# Design notebook: a minibinder for an HxlR family transcriptional regulator

Target, an HxlR family transcriptional regulator from Bacteria: MKGKRTNLDDAACAIARSLGVIGDWWSLLIIRDALAGKRRFGELQKSLGMAKNILSARLQKLVEHGILATAPASDGTAYKAYVLTPKGKKLYLVLVALWQWGEEFCFAPGELTYDMVDRQTQKPFQPLELRARDGGVRGPGDLWALPRRAPKARRGTSSRR

Starting binder, 88 residues and the first parent: HLSLEEKLDIVMGAAYLAVMNNEPMEDFEPAYRDARRLISRYLGDDDLLDQLDRARAYVRAGDKKRAAETLDDLHDRVDAAAAEVERQ

Predicted complex (target, then binder):
């Protein structure tokens, strides 16, 4: 059934390339736990309930793609720890979008047991919105992909090629 | 202020990871020694210690599959034992 892996790292689509890095069942959950401060293999395994062989392979993949790094030995731990890189931390809004969508559509009434809250106010965040440069909120019908001009070959902000 | 179960999760995870990453014996040994010390001191279960020592023997023999399987099974067993000790 799943004997081959599609190589999305070379796709022209930014979403497809992102899924080549984080598009498995576990990578975003690992990143969630890393944002929450879980660093060691055993902590991650206990929190996620993953088979150990699957977790070890996913951690290696996330390190290879620069999402995680191993912690230096001088941090006072005797064992390898995993920390988010600046690149990996930039995925936090992807997690927020998934969290909000999941709360709305994936829970029965009364099933929710956690709130994601702002540390400063301890209130839930407003729904994520897409804002145009004029400040106006945009919806799904407003998205359009245009070819990009080569930065050194031309001057301008758009390409018709 | 880690619980005994949490400490065991860390050391057993480190041992398993060393096996799965084909790390040299000297990178496996600290996790083994720490696991052995925790099991001996807080669980006092000779069968768990024997299983840990079998896993180490598989690592020395280069039998990655059996080492990983033995450590995985042992990890479940030590977690169960640690949870029981902490309820008392």
């Amino acid at each position: 059934m799943k004997g081959k892996r599609t190589n999305l790292d070379d796709a022209a689509c930014a979403i497809a390339r992102s899924l080549g890095v984080i598009g498995d069942w576990w990578s975003l959950l690992i990143i969630r736990d890393a944002l929450a401060g879980k660093r060691r293999f055993g902590e991650l395994q206990k929190s996620l309930g993953m088979a150990k062989n699957i977790l070890s392979a996913r951690l290696q993949k996330l390190v290879e793609h620069g999402i995680l790094a191993t912690a230096p030995a001088s941090d006072g731990t005797a064992y390898k720890a995993y920390v988010l890189t600046p690149k990996g931390k930039k995925l936090y809004l992807v997690l927020v979008a998934l969290w909000q969508w999941g709360e709305e559509f994936c829970f029965a009434p009364g099933e929710l047991t956690y709130d994601m809250v702002d540390r400063q106010t301890q209130k839930p965040f407003q729904p994520l919105e897409l804002r145009a440069r004029d400040g106006g909120v945009r919806g799904p019908g407003d998205l359009w992909a245009l070819p990009r001009r080569a930065p050194k070959a031309r001057r301008g902000t758009s390409s018709r090629r | 202020h880690l619980s005994l179960e949490e400490k065991l999760d860390i050391v057993m995870g480190a041992a398993y990871l060393a096996v799965m990453n084909n790390e040299p014996m000297e990178d496996f040994e600290p996790a083994y020694r720490d696991a052995r010390r925790l099991i001996s001191r807080y669980l006092g279960d000779d069968d768990l210690l024997d299983q840990l020592d079998r896993a180490r023997a598989y690592v020395r023999a280069g039998d990655k599959k059996r080492a990983a399987e033995t450590l995985d099974d042992l990890h479940d067993r030590v977690d169960a034992a640690a949870a029981e000790v902490e309820r008392q």

Every structure and every outcome below is computed, not measured, so real binding could differ from what the models predict.

## Round 1: L17->Y

This swap sits on the binder's helix 1. It is predicted to bind more weakly than the parent, so the starting design stays in place. In the parent, L17 is a greasy contact in the middle of the interface, resting against the target's F41, S56 and Y82. With Y17 the model does not settle on a placement for the new side chain, so its contacts can't be read. A likely reason for the drop is that tyrosine is bulkier than leucine and brings a polar hydroxyl to a spot that leucine already fills well.

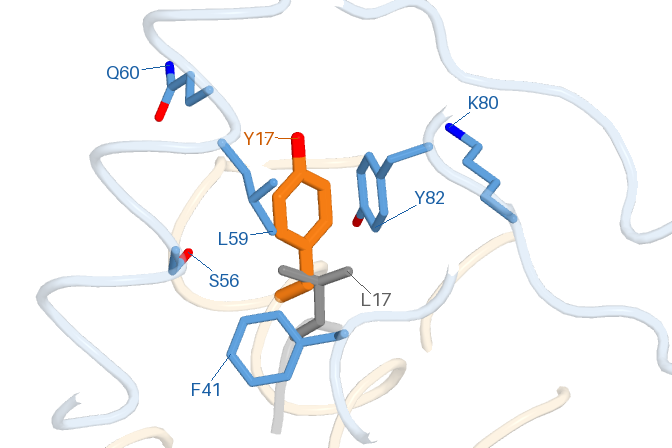
Close-up of L17->Y, with the old side chain in gray, the new one in orange and the target's F41, S56, L59, Q60, K80 and Y82 in blue. Here and below, any dashes link polar atoms that lie close in one sampled model; the description keeps to bonds found in a majority of the models.

## Round 2: S40->R

On helix 2 of the binder, a small polar residue becomes a long, positively charged one. Predicted affinity is essentially unchanged, and the parent is kept. S40 has no lasting contact with the target, and R40 has no reliable modelled position either. With nothing at stake here before the swap and nothing clearly gained after it, a flat result is unsurprising.

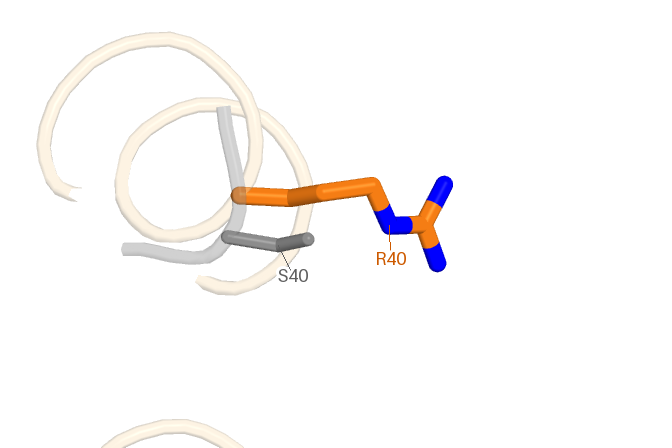
Close-up of S40->R, where no target residue is close enough to be drawn.

## Round 3: H75->N

The swap is on helix 4 of the binder, and it lowers predicted affinity. The parent does not change. H75 lies against the target's K52 and also hydrogen-bonds to it. N75 is still polar but smaller, and it has no ring. Its placement is uncertain in the model, so the loss of both contacts is possible but not shown. The result hints that the ring's surface matters at this position.

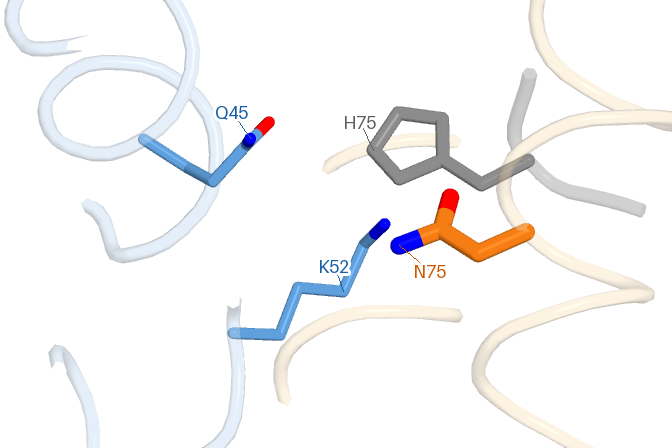
Close-up of H75->N with the target's Q45 and K52.

## Round 4: A15->L

Here a small residue on helix 1 of the binder becomes a larger greasy one. The swap is predicted to stabilize the complex by a large margin, and it becomes the new parent. Neither A15 nor L15 keeps a steady contact with the target, so the gain does not come from a new touch at this position. One change appears elsewhere: the binder's D79, on helix 4, now forms a salt bridge with the target's K46. That may contribute, and so may better packing of leucine inside the binder, but the contacts alone do not settle the cause.

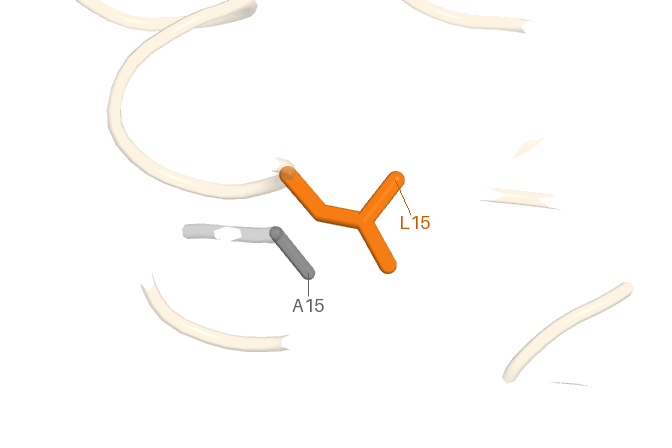
Close-up of A15->L, where no target residue is close enough to be drawn.

## Round 5: D79->M

This swap replaces the helix 4 aspartate that has just paired with K46. Predicted affinity falls sharply, and the parent carrying L15 stays. D79 offers a negative charge to the target's positive K46. Methionine has no charge to offer, and the model gives M79 no dependable position. Losing the charge pair is the simplest explanation.

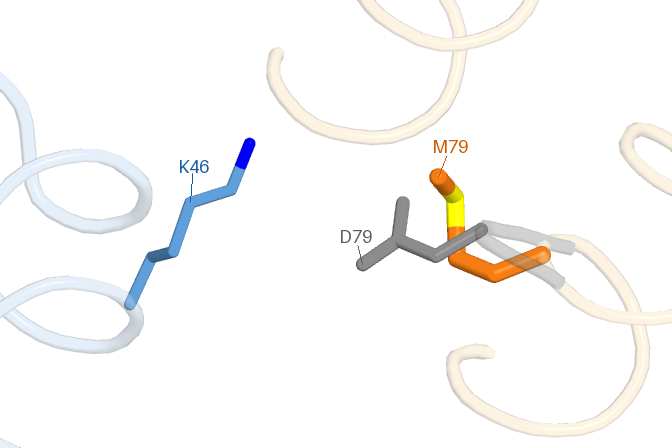
Close-up of D79->M with the target's K46.

## Round 6: P30->K

On helix 2 of the binder, proline gives way to lysine. Predicted affinity rises, and the parent now carries K30 along with L15. The contacts change very little: P30 only grazes the target's Y79, while K30 grazes Y79 and its neighbor A78. Touches this light do not explain the gain, and it is unclear whether the benefit comes from adding lysine or from removing proline.

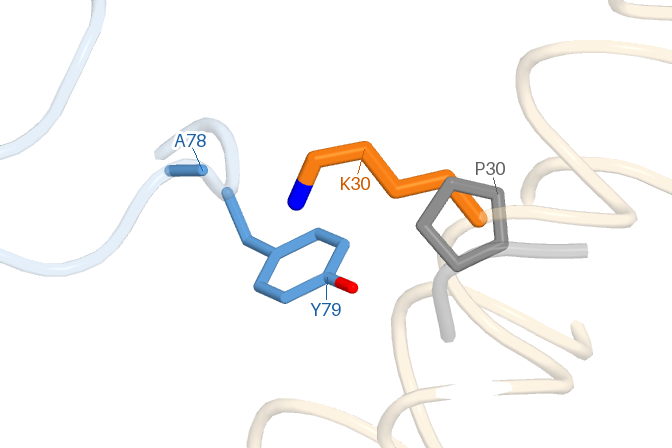
Close-up of P30->K with the target's A78 and Y79.

## Round 7: H75->Y

Position 75 on helix 4 comes up again, this time with a larger aromatic residue. The design is predicted to bind more tightly, and Y75 joins the parent. H75 rests on the target's K52. Y75 keeps that contact and also reaches F41, a greasy aromatic residue on the target. Elsewhere, the binder's Y16 loses its contact with the target's N53, which evidently does not cancel the gain. The wider ring, covering both F41 and K52, is the likely source of the improvement.

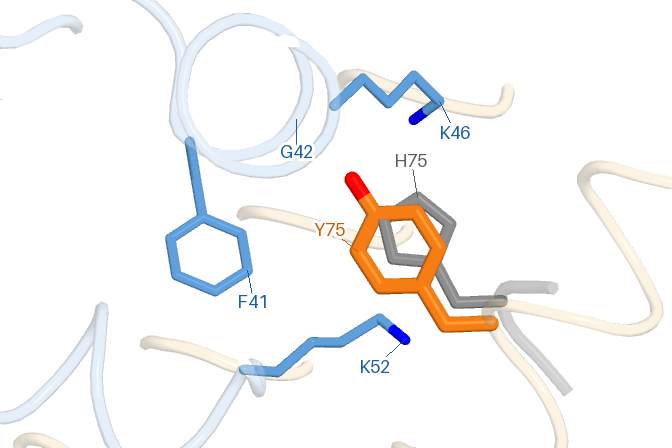
Close-up of H75->Y with the target's F41, G42, K46 and K52.

## Round 8: M20->H

Near the end of helix 1, a flexible greasy side chain becomes a polar ring. The swap is predicted to destabilize the complex, and the parent holds. The contact list would suggest otherwise. M20 lies against the target's N53 and S56; H20 does the same and adds a hydrogen bond to S56. Y16 regains N53, N21 hydrogen-bonds to S56, and E23 forms a salt bridge with K80. The one recorded loss is the binder's D72 no longer resting on K52. The contacts therefore do not explain the drop, and a longer list of contacts is no guarantee of a better prediction.

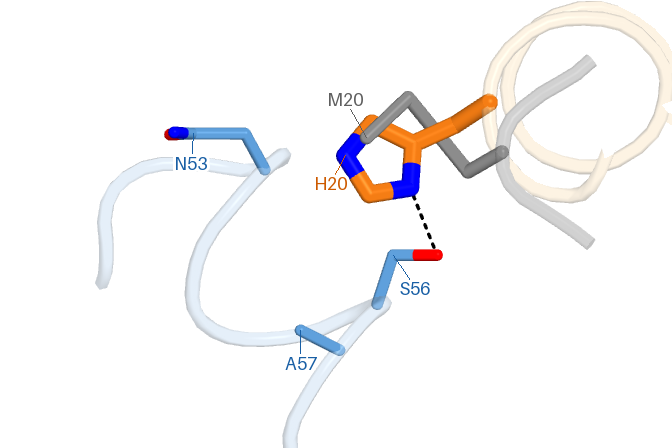
Close-up of M20->H with the target's N53, S56 and A57.

## Round 9: D79->M

The swap from round 5 is tried again, now on a parent that also has K30 and Y75. This time predicted affinity barely moves, and the parent is kept. D79 again gives up its salt bridge with the target's K46, and M79 finds no steady contact to replace it. The binder's D9, on helix 1, loses its own salt bridge with K46 as well. The parent may now lean less on this charge pair, but the contacts do not show why the penalty is so much smaller than before.

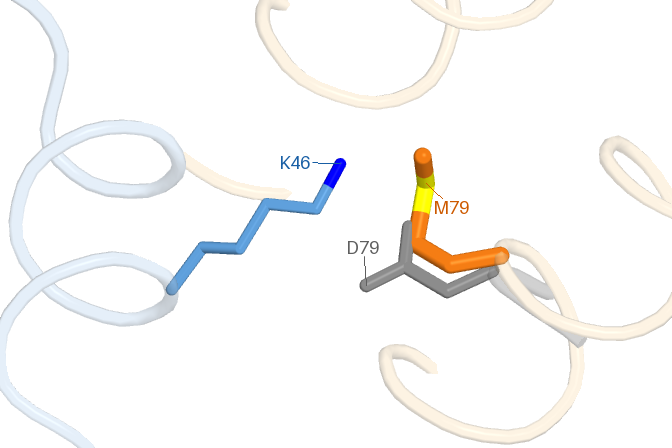
Close-up of D79->M with the target's K46.

## Round 10: Y75->R

The helix 4 tyrosine gained in round 7 is replaced by a long, positively charged side chain. Predicted affinity decreases by a wide margin, and Y75 stays in the parent. Y75 covers the target's F41 and K52, whereas R75 has no trustworthy modelled position. Arginine lacks the aromatic ring and brings a positive charge close to K52, which is itself positive, so repulsion probably adds to the lost packing.

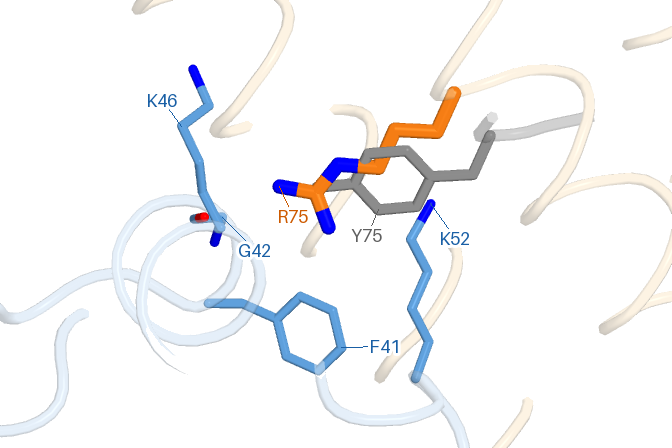
Close-up of Y75->R with the target's F41, G42, K46 and K52.

## Round 11: A14->K

A small residue on helix 1 becomes long and charged. The design is predicted to bind more weakly, and the parent remains. A14 sits snugly against the target's Y79; K14 only brushes A78. The disturbance spreads, as the binder's V11 and A31 lose their packing on Y79 and D34 loses its hydrogen bond to it. D9 does pick up a salt bridge with R40, evidently too little to compensate. Lysine is probably too large and too polar for this close contact with Y79.

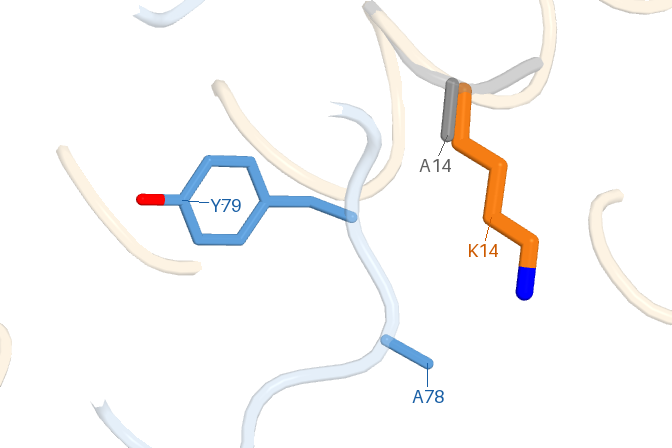
Close-up of A14->K with the target's A78 and Y79.

## Round 12: I10->L

One greasy residue replaces another of the same size on helix 1. Predicted affinity holds level, and the parent stays. I10 packs against the target's R40 and Y79. L10 keeps R40 but trades Y79 for A73. Other contacts appear: E6 and D9 form salt bridges with R40, and Y16 touches N53. The near-identical greasy character of the two side chains fits the flat outcome, with gains and losses seeming to balance.

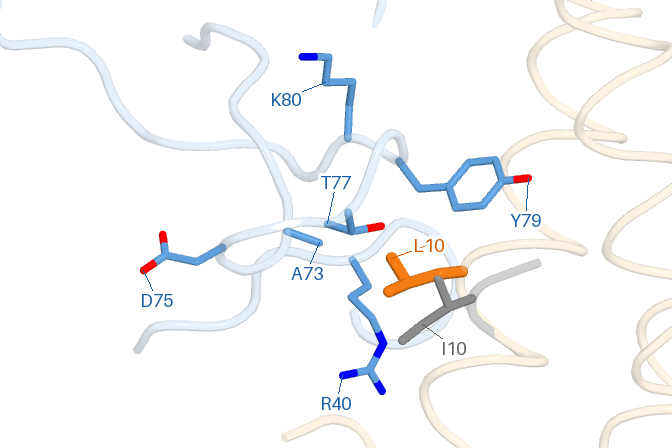
Close-up of I10->L with the target's R40, A73, D75, T77, Y79 and K80.

## Round 13: D76->S

On helix 4, a negatively charged residue becomes a small neutral one. There is no real shift in predicted affinity, and the parent is unchanged. D76 forms a salt bridge with the target's K52, and S76 hydrogen-bonds to the same lysine. Keeping a polar partner for K52 appears to be enough here, perhaps because the binder's D72 also pairs with it.

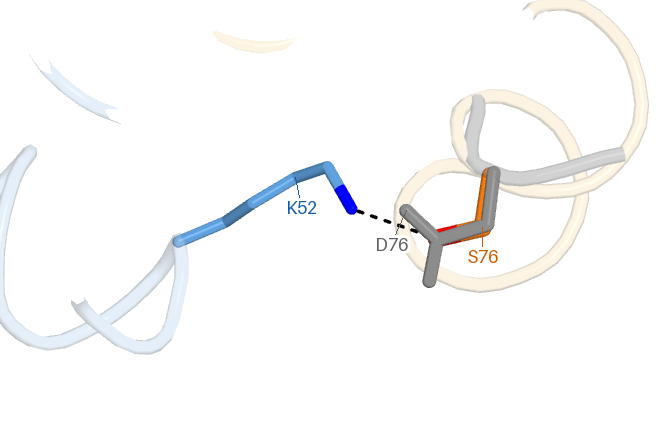
Close-up of D76->S with the target's K52.

## Round 14: K30->V

Position 30 on helix 2 returns, with a greasy residue in place of lysine. Predicted affinity stays about where it was, and K30 is kept. K30 skims the target's A78 and Y79, while V30 skims Y79 alone; Y16 regains its contact with N53. Since valine does about as well as lysine, the gain in round 6 probably owes little to lysine's charge and may come from losing proline.

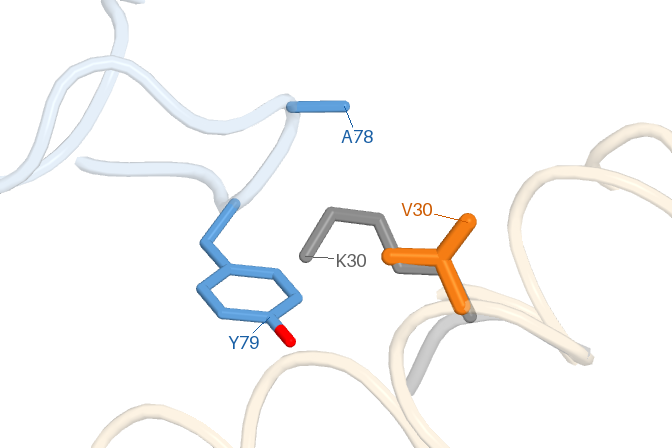
Close-up of K30->V with the target's A78 and Y79.

## Round 15: D76->N

The helix 4 aspartate is swapped again, this time for its neutral, similarly sized relative. The prediction is once more a near tie, and the parent stands. N76 replaces the salt bridge to the target's K52 with a hydrogen bond, just as serine does. Both results suggest that a full negative charge is not essential at this position.

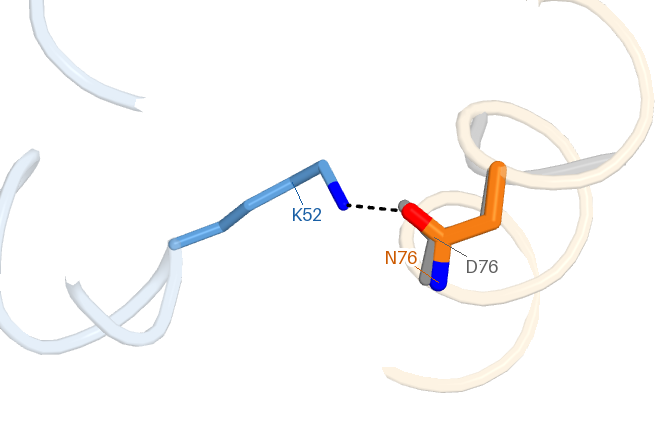
Close-up of D76->N with the target's K52.

## The design that stands

The best design is the parent from round 7, carrying A15->L, P30->K and H75->Y. Its predicted affinity is far better than that of the starting binder.

Final binder: HLSLEEKLDIVMGALYLAVMNNEPMEDFEKAYRDARRLISRYLGDDDLLDQLDRARAYVRAGDKKRAAETLDDLYDRVDAAAAEVERQ

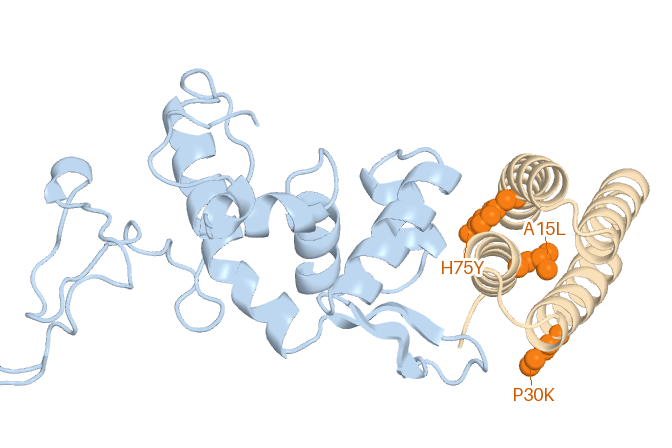
The whole final complex, with the target in pale blue, the binder in pale orange and the side chains that differ from the start as orange spheres.

## What this target wants from a binder

The predictions favor a greasy helix 1 face. L17 covers F41, S56 and Y82 and does worse as tyrosine. A14 should stay small beside Y79, since lysine there costs affinity in the model. Position 10 accepts either isoleucine or leucine, and M20 is better left alone, although the contacts do not say why histidine does worse.

On helix 4, position 75 wants a broad aromatic side chain over F41 and K52. Tyrosine beats histidine, while asparagine and arginine both lose ground, so small or positively charged residues are best avoided there.

The target's lysines, K46 and K52, suit acidic or polar partners. Position 76 tolerates aspartate, serine or asparagine. D79 is the safer choice opposite K46, with some doubt, because its loss is costly in one parent and nearly neutral in another.

Away from the main contacts, leucine at 15 gives a large predicted gain without touching the target, and position 30 favors lysine or valine over proline. Residues that do not touch the target can still matter, and contact counts alone are a poor guide.